Researcher: What is the starting design, and how does it sit? It is a 63-residue minibinder against a transporter from Gammaproteobacteria, possibly a single domain of that protein.

Target: MRCTALLLSLVFSTAASAQEDAPPELAFDRPGIGFAASTLPRGGVALEAGLPSFSRDRDADGVLSTQYSADLALRIGVAGNVELQAFTSPWNHLRVAPRDAPTARSRGAGDLGIGLKVALPLPSDRHAVALLATTTFATGSRDFSEGATQYALGASYEYEVSDRWTGALYANVTRGGSEDSVTWAPSLSFAATDTVSTYLEAGFTHTDGEASSRIAGAGITWMASPTVQLDASFDVGLDDDSPDTQAGLGVSVYFN

Starting binder: MSYYDQYLYMKHRGGYRPLSISAIKDILQIRESGNKVYVITKKHLYFFRNGKLRYELEVDADN

Here is the predicted structure of the unmutated complex.
């Protein structure tokens, strides 16, 4: 079975049945490192999928690791500035190819997480801030699970520089198991047309007991309808603990 | 979740599994580099990071 093509076809079929009435300020969390500094309106629902996500890394000993994943996130607006989330990676495929040794593979589901996003009331339309608290449970297959409950608190700030340019800063702290991490990620977005946007981003992660991770990348979004977004993105690593290449294709659908 | 979060999952986060290298039978190769150890047998590739088993992958059956 060609999983990527089948999954995309299934998501497109679902999108065709979605509500056509979009709120004026609809923002999906995909793509990119952070999340939108806004919540869905009360009663609004979004389903956001990565189909596929891709990561590739070759270490100093020439061992090549490649992972394909499917990602799903469900977002539900429960008040004017409060949103609930559920997310998981239901399908993951890891390939490890050492030099001069046979290739090895693993497949499985990732952990299930839940989240609460709150948009902070601000006096200016040019500034937006949202906080996201998440808990991720060790429900996945052993190779694709944290093995312990994880807790995270994230913040996203967006500043509308002009009608077409938005700057953003994302930060996240994650705690669980024996390792804690901190991520921050600046980005700059450009509304090229009424339906097409592009962005540049960088990501910086520090994890206890590991070398820092640094990446940079770009993406594009297309509102194929008022309630459906398509996206494509890629990132490259800048140090030893960063992937050589990451890429993704996604689809996000809003309905009410 | 972003694919950057999945990369962090692949590299830095993962379940602890209580399997020591001494329990692995019929080892063909061991490769060590810094905090990483790959143990290769006929059927599996075991990847350890910082002394903890991170992955147990199945070696491809096709030659």
């Amino acid at each position: 079975m060609r999983c990527t093509a089948l999954l995309l076809s299934l998501v497109f079929s679902t999108a065709a049945s979605a509500q056509e009435d979009a709120p004026p300020e609809l923002a999906f969390d995909r793509p990119g490192i952070g999340f939108a500094a806004s919540t869905l309106p009360r009663g609004g629902v979004a389903l956001e999928a990565g189909l596929p996500s891709f990561s590739r890394d070759r270490d100093a000993d020439g061992v090549l690791s490649t992972q394909y994943s499917a990602d799903l996130a469900l977002r539900i607006g429960v008040a004017g500035n409060v949103e609930l989330q559920a997310f998981t990676s239901p399908w993951n495929h890891l390939r490890v190819a050492p030099r001069d040794a046979p290739t090895a593979r693993s497949r499985g589901a990732g952990d299930l997480g839940i989240g609460l996003k709150v948009a902070l009331p601000l006096p200016s339309d040019r500034h937006a801030v949202a906080l996201l608290a998440t808990t991720t449970f060790a429900t996945g297959s052993r190779d694709f699970s944290e093995g312990a409950t994880q807790y995270a608190l994230g913040a996203s700030y967006e500043y509308e520089v002009s009608d077409r340019w938005t700057g953003a800063l994302y930060a996240n702290v994650t705690r669980g198991g024996s390792e804690d991490s901190v991520t921050w990620a600046p980005s700059l977005s450009f509304a090229a047309t009424d339906t097409v946007s592009t962005y540049l981003e960088a990501g910086f992660t520090h994890t206890d007991g590991e070398a820092s991770s640094r990446i940079a990348g770009a993406g594009i979004t297309w509102m194929a309808s008022p309630t459906v977004q398509l996206d494509a993105s890629f990132d490259v690593g800048l140090d030893d603990d960063s992937p050589d290449t990451q890429a993704g294709l996604g689809v996000s659908v809003y309905f009410n | 979740m972003s694919y950057y979060d999945q990369y962090l999952y692949m590299k830095h986060r993962g379940g602890y599994r209580p399997l020591s290298i001494s329990a692995i039978k019929d080892i063909l190769q061991i490769r060590e580099s810094g905090n990483k150890v790959y143990v290769i047998t006929k059927k599996h590739l075991y990847f350890f990071r910082n002394g903890k088993l991170r992955y147990e992958l199945e070696v491809d059956a096709d030659n």

Modeller: All structures and binding outcomes here are computed, not measured. The binder's first helix lies against target I33, D235 and Q246. Its fourth strand pairs backbone to backbone with target R105, while binder L45 and L57 cover a patch around target V96 and A104. This design is our initial reference, meaning the best so far.

Researcher: What does K36R+D60F do?

Modeller: It underperforms in silico, and its placement is uncertain. Binder K36 only grazes target D59, but binder D60, just past strand 4, forms a salt bridge with target R105. Phenylalanine cannot supply that charge, a plausible cost, though the replacements are not separated.

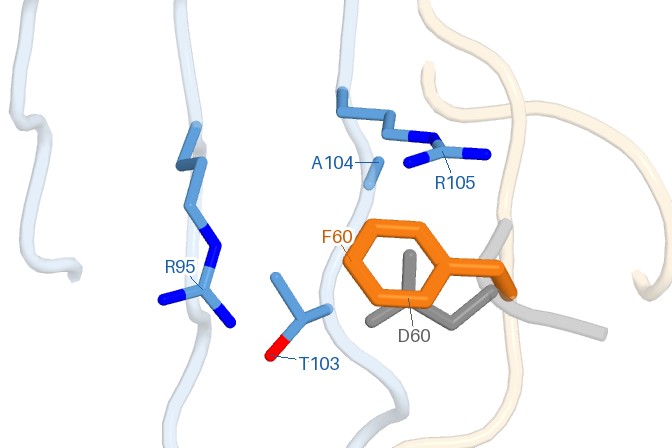
D60F near target T103, A104 and R105, with the old side chain gray, the new one orange and target residues blue. Only one of the repeated predictions is pictured each time, with dashes for its possible hydrogen bonds; the text counts only contacts that most of the models share.

Researcher: And R54K+L57Q?

Modeller: This variant is predicted to be strongly deleterious, with no reliable placement. In strand 4, R54 hydrogen-bonds to the backbone of target D143, and L57 rests on target L94, V96 and A104. Lysine shortens the reach of the first, and glutamine brings a polar amide to a greasy patch. Either could matter.

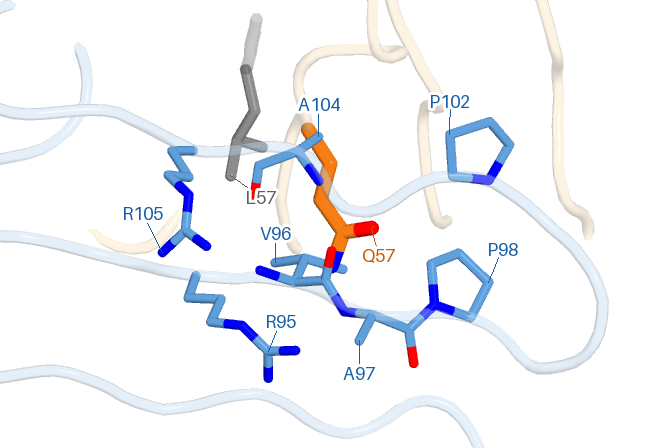
L57Q laid onto the earlier pose, near target V96, A104 and R105.

Researcher: How does S2Y+R49N fare?

Modeller: The modelled interface deteriorates. Near the N-terminus, S2 touches target I33, whereas tyrosine finds no stable partner. In strand 3, the salt bridge from R49 to target E210 becomes a hydrogen bond. Losing that charge pairing may hurt, but the binder also moves.

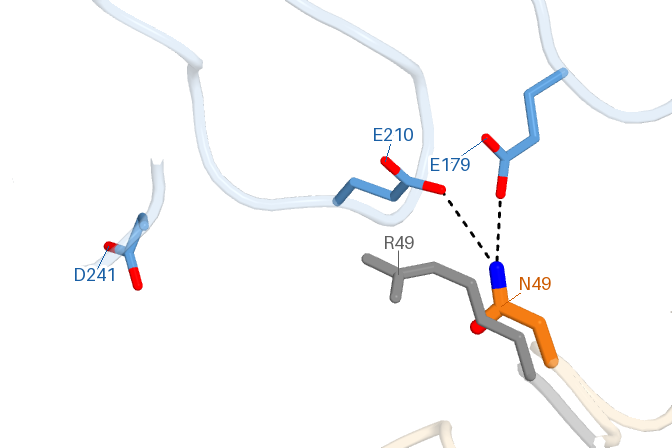
R49N with target E179, E210 and D241.

Researcher: What about Y9N+K11F?

Modeller: It outperforms the reference in silico and takes its place. Both positions lie in the loop after the helix. Y9 leans on target E146, while N9, in an adjusted pose, just brushes target Q67. K11 hardly reaches target D241, but F11 settles against target S55, D57, S65, Q67 and P243. That broad ring contact is a likely contributor, although the pair is judged together.

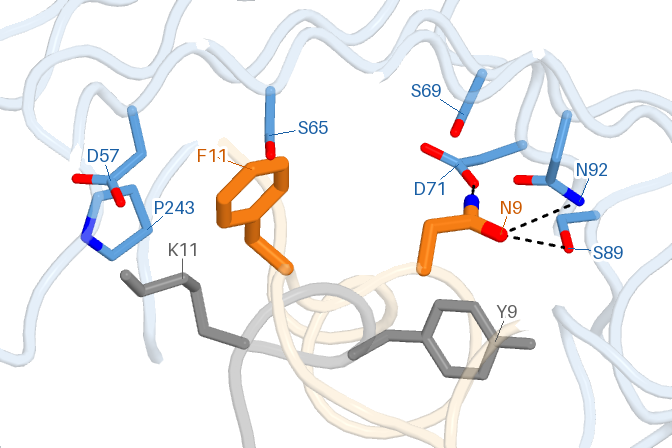
K11F and Y9N near target D57, S65, S69 and P243, with the old binder laid onto the new pose.

Researcher: What happens with N9D+R31N?

Modeller: The modelled interface deteriorates sharply. Binder R31, in strand 1, hydrogen-bonds to the backbone of target R99. Neither the shorter asparagine nor the aspartate at position 9 keeps a consistent contact. The binder moves, and F11 leaves target S55, D57 and S65, apparently outweighing new contacts at target A101 and P102.

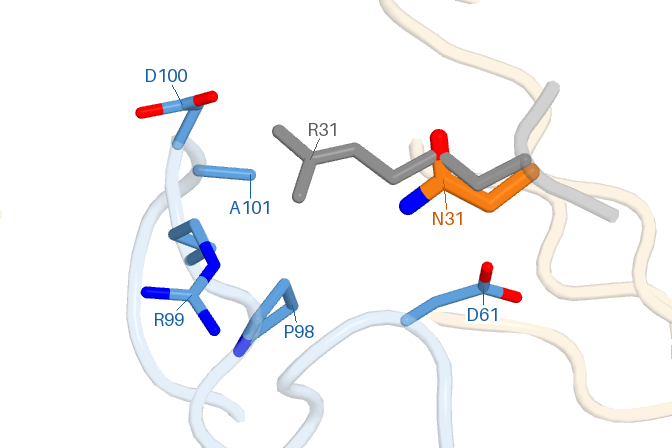
R31N beside target D61, R99 and D100.

Researcher: And L57F alone?

Modeller: It underperforms by a wide margin in silico. Phenylalanine touches the same target residues as leucine, L94, V96 and A104 through S106, so local contacts do not explain this. The binder does move, and F11 loses target Q67. Perhaps this patch needs leucine's shape as well as its hydrophobicity.

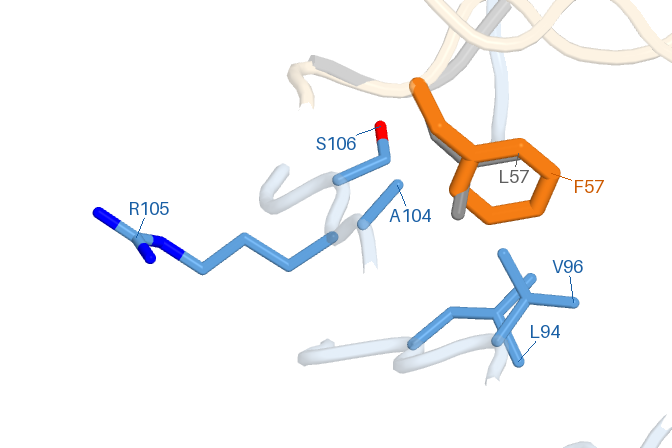
L57F among target L94, V96, A104, R105 and S106.

Researcher: What is predicted for Y38D+E58A?

Modeller: The pair is predicted to be strongly deleterious. Y38, in strand 2, hydrogen-bonds to target D59 and lies against target V63. Aspartate keeps neither contact, and the binder adopts another pose. A58 retains the backbone pairing with target R105. I suspect the lost ring and the added negative charge near target D59, without clearing E58A.

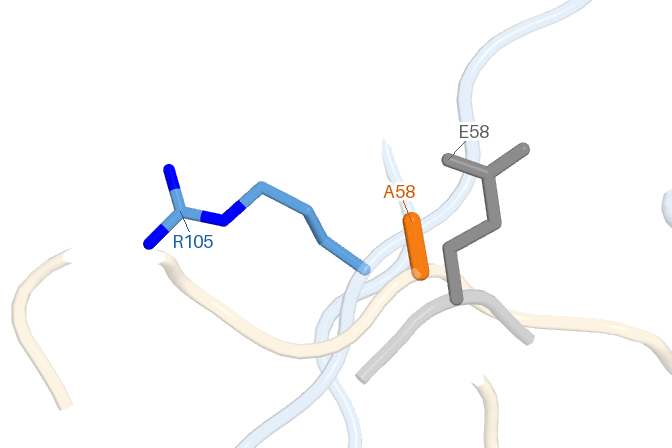
E58A beside target R105.

Researcher: How about Q6F+D60Q?

Modeller: It underperforms in silico. In the reference, helix residue Q6 hydrogen-bonds to target Y170 and the backbone of target I33. Phenylalanine cannot do that and, as the binder moves, meets target D71 and T88 instead. Q60 keeps the backbone pairing with target T103 but reduces the salt bridge with target R105 to a hydrogen bond. Both sites give up a polar interaction that may be useful.

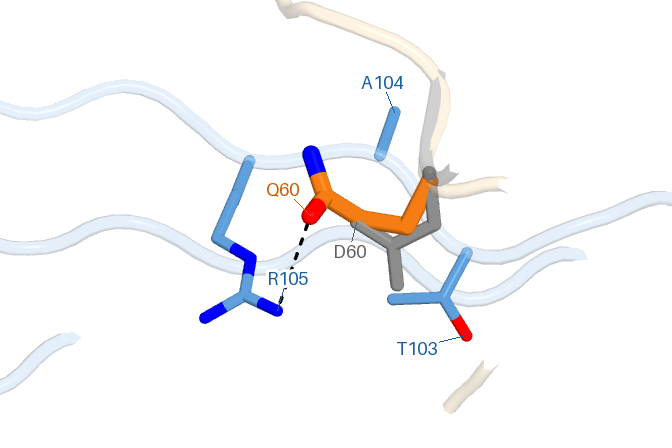
D60Q with target T103, A104 and R105.

Researcher: What does L8I+Y55N give?

Modeller: The modelled interface improves, making this the reference. In the helix, I8 covers target F87, T88 and S89 just as leucine does. In strand 4, N55 keeps tyrosine's contacts with target L94 and D143 and adds hydrogen bonding to the latter's side chain and backbone. Binder H12 also gains target S65 and L94. The compact amide may suit this spot, but isoleucine's share is unknown.

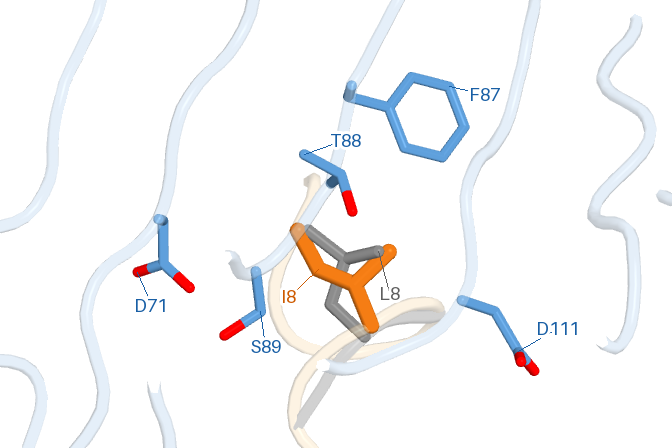
L8I near target D71, F87, T88 and S89.

Researcher: And M10L?

Modeller: It is predicted to be beneficial and is carried forward. Like methionine, this loop leucine lies along target F144, S145 and E146, and its backbone now hydrogen-bonds to target Q67. Binder I8 gains target D71 and N9 gains target S69, while F11 loses target T66. The less flexible side chain may seat the loop better.

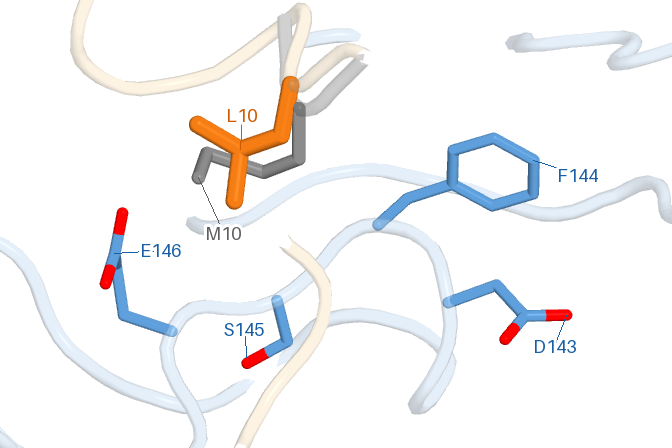
M10L alongside target D143, F144, S145 and E146.

Researcher: What comes of N9Y+R54L?

Modeller: It underperforms heavily in silico. By now N9 hydrogen-bonds to target D71 and S89, and R54 forms salt bridges with target E179 and E210. Tyrosine holds no lasting contact, and leucine only skims target D143. Binder M1 also loses its hydrogen bonds to target G32 and S233. Either lost polar anchor could be responsible.

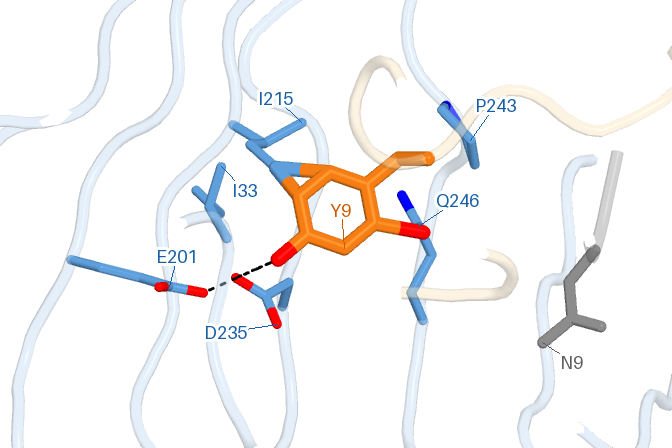
N9Y near target I33, D235 and Q246, with the old binder laid onto the new pose.

Researcher: And I8W+R13A?

Modeller: The modelled interface deteriorates greatly. I8 fits against target D71 and F87 through S89, whereas tryptophan merely grazes target Q246. Loop position 13 makes only faint contact with either side chain. Binder Y3 also leaves target G34 and F35. Tryptophan may be too bulky where leucine and isoleucine both fit, though R13A could contribute.

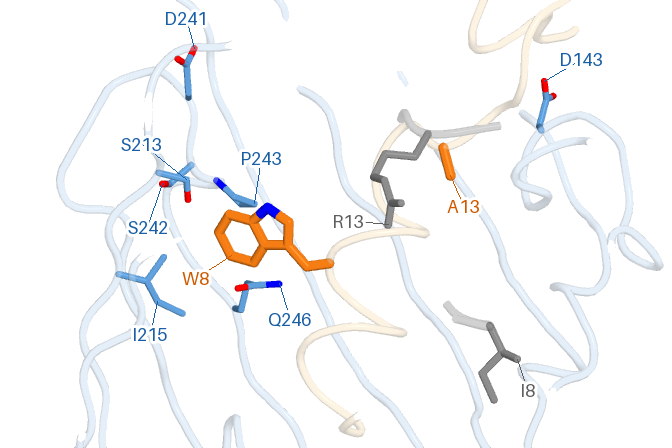
I8W and R13A near target D143, P243 and Q246, with the old binder laid onto the new pose.

Researcher: How does M1Q+K36H do?

Modeller: It is predicted to be highly deleterious. M1 pairs with the backbone of target G32 and rests on target D235, while Q1 ends up loosely near target E146, Q150 and S181. In strand 2, K36 now has a salt bridge with target D57, which the mostly neutral histidine loses. The binder moves, and either change might drive that.

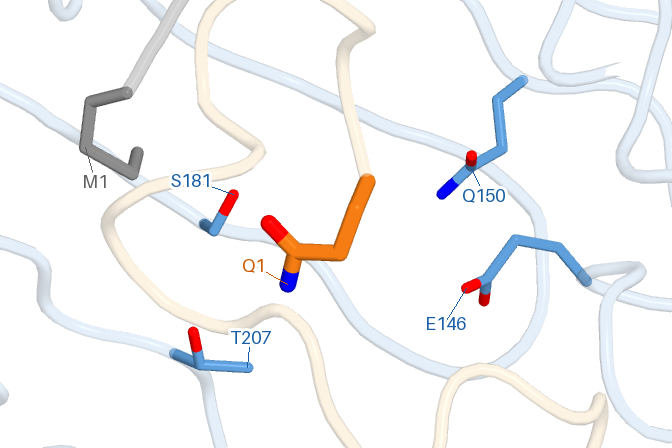
M1Q near target E146, Q150 and S181, with the old binder laid onto the new pose.

Researcher: What about F11M?

Modeller: It falls far behind, underperforming in silico. F11 spans target S55, D57, S65, Q67, L94 and P243, but methionine makes no persistent contact. The binder moves and its N-terminal contacts with target R30, G32 and S233 go too. This single replacement suggests that a broad, rigid ring anchors the loop in a way a flexible hydrophobic chain cannot.

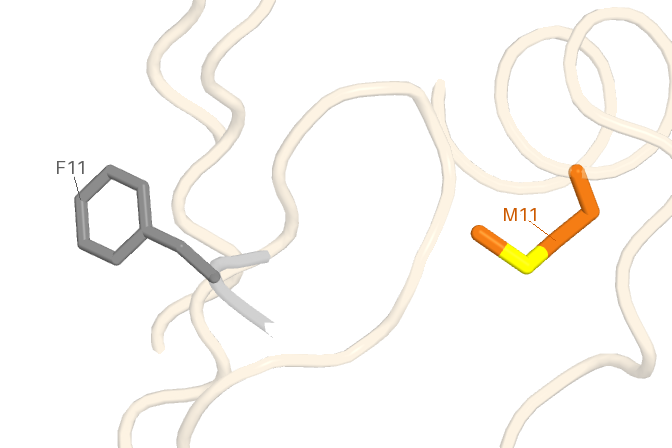
F11M with the old binder laid onto the new pose and no target residue near enough to draw.

Researcher: And D5K?

Modeller: The modelled interface deteriorates severely. Helix residue D5 sits near target D71, a like charge, so reversing it looks attractive. Yet lysine forms salt bridges with target E201 and D235 instead, and the repositioned binder loses the same N-terminal contacts. The new charge may draw the helix away from a better arrangement.

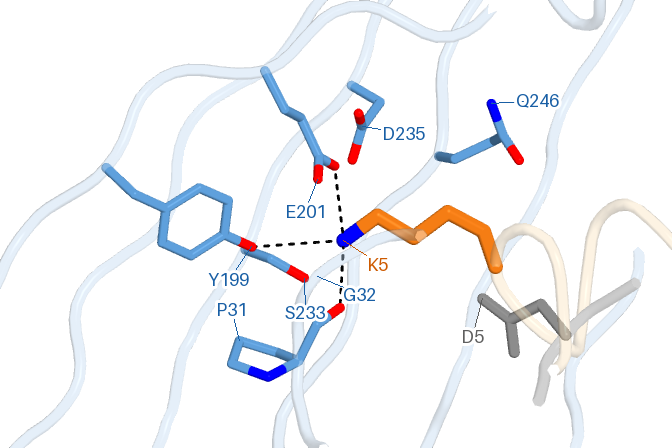
D5K near target P31, G32, E201 and D235, with the old binder laid onto the new pose.

Researcher: What does N9R+R17K do?

Modeller: This variant is predicted to be deleterious. R9 hydrogen-bonds to target S55 and Q246 in place of D71 and S89. Loop residue K17 stays against target R142 and gains a hydrogen bond to its backbone. Binder S2, Y3 and Y4 lose contacts, so the long arginine may unsettle the helix, though it is not tested alone.

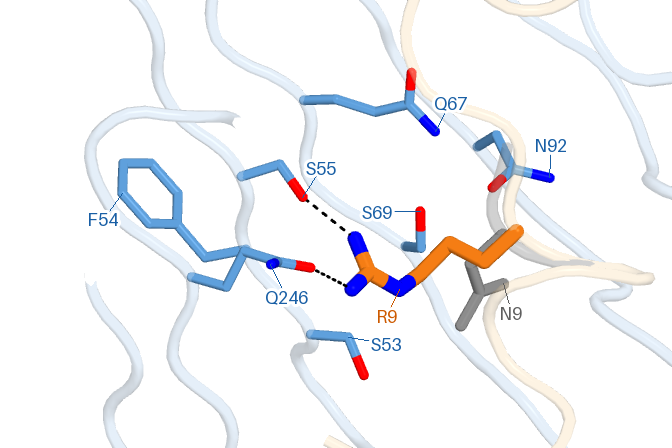
N9R among target S53, S55, S69 and Q246.

Researcher: And H12I+D60Q?

Modeller: It underperforms badly in silico. Loop residue H12 hydrogen-bonds to target S65 and touches target L94, while isoleucine, unable to make that bond, meets target F144. Q60 again gives up the salt bridge with target R105. The binder moves and M1 loses its hydrogen bonds. Both losses could contribute.

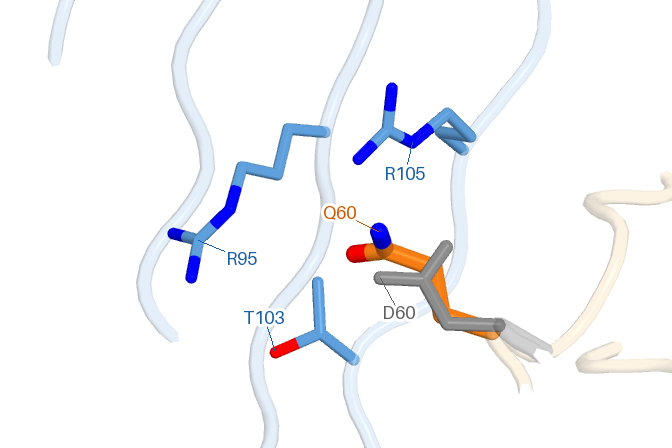
D60Q near target R95, T103 and R105.

Researcher: Which design is best overall?

Modeller: The one carrying L8I+Y9N+M10L+K11F+Y55N. It far outperforms the start in silico, with a confidently predicted interface.

Final binder: MSYYDQYINLFHRGGYRPLSISAIKDILQIRESGNKVYVITKKHLYFFRNGKLRNELEVDADN

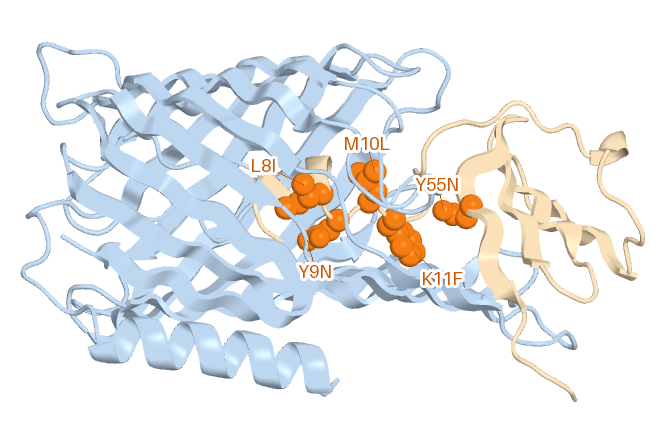
The final complex, with the target pale blue, the binder pale orange and side chains that differ from the start as orange spheres.

Researcher: So what does this target want from a binder?

Modeller: The predictions favor a closely fitted helix and loop together with a paired strand. Single replacements give the clearest guidance: binder F11 against target S65, Q67 and P243, L10 along target F144 to E146, L57 on target L94 and V96, and aspartate over lysine at position 5.

Paired replacements point more tentatively to a medium aliphatic side chain at binder position 8, asparagine at 9 and 55, and hydrogen-bonding Q6, H12 and Y38. They also favor keeping M1 and R31, and matching charges: binder K36 with target D57, R49 and R54 with the acidic E179 and E210 region, and D60 with target R105.

The predictions argue against extra bulk at binder positions 8, 9 and 57, stripping away charge pairs, and gaining a local contact at the cost of the binder's N-terminal hold.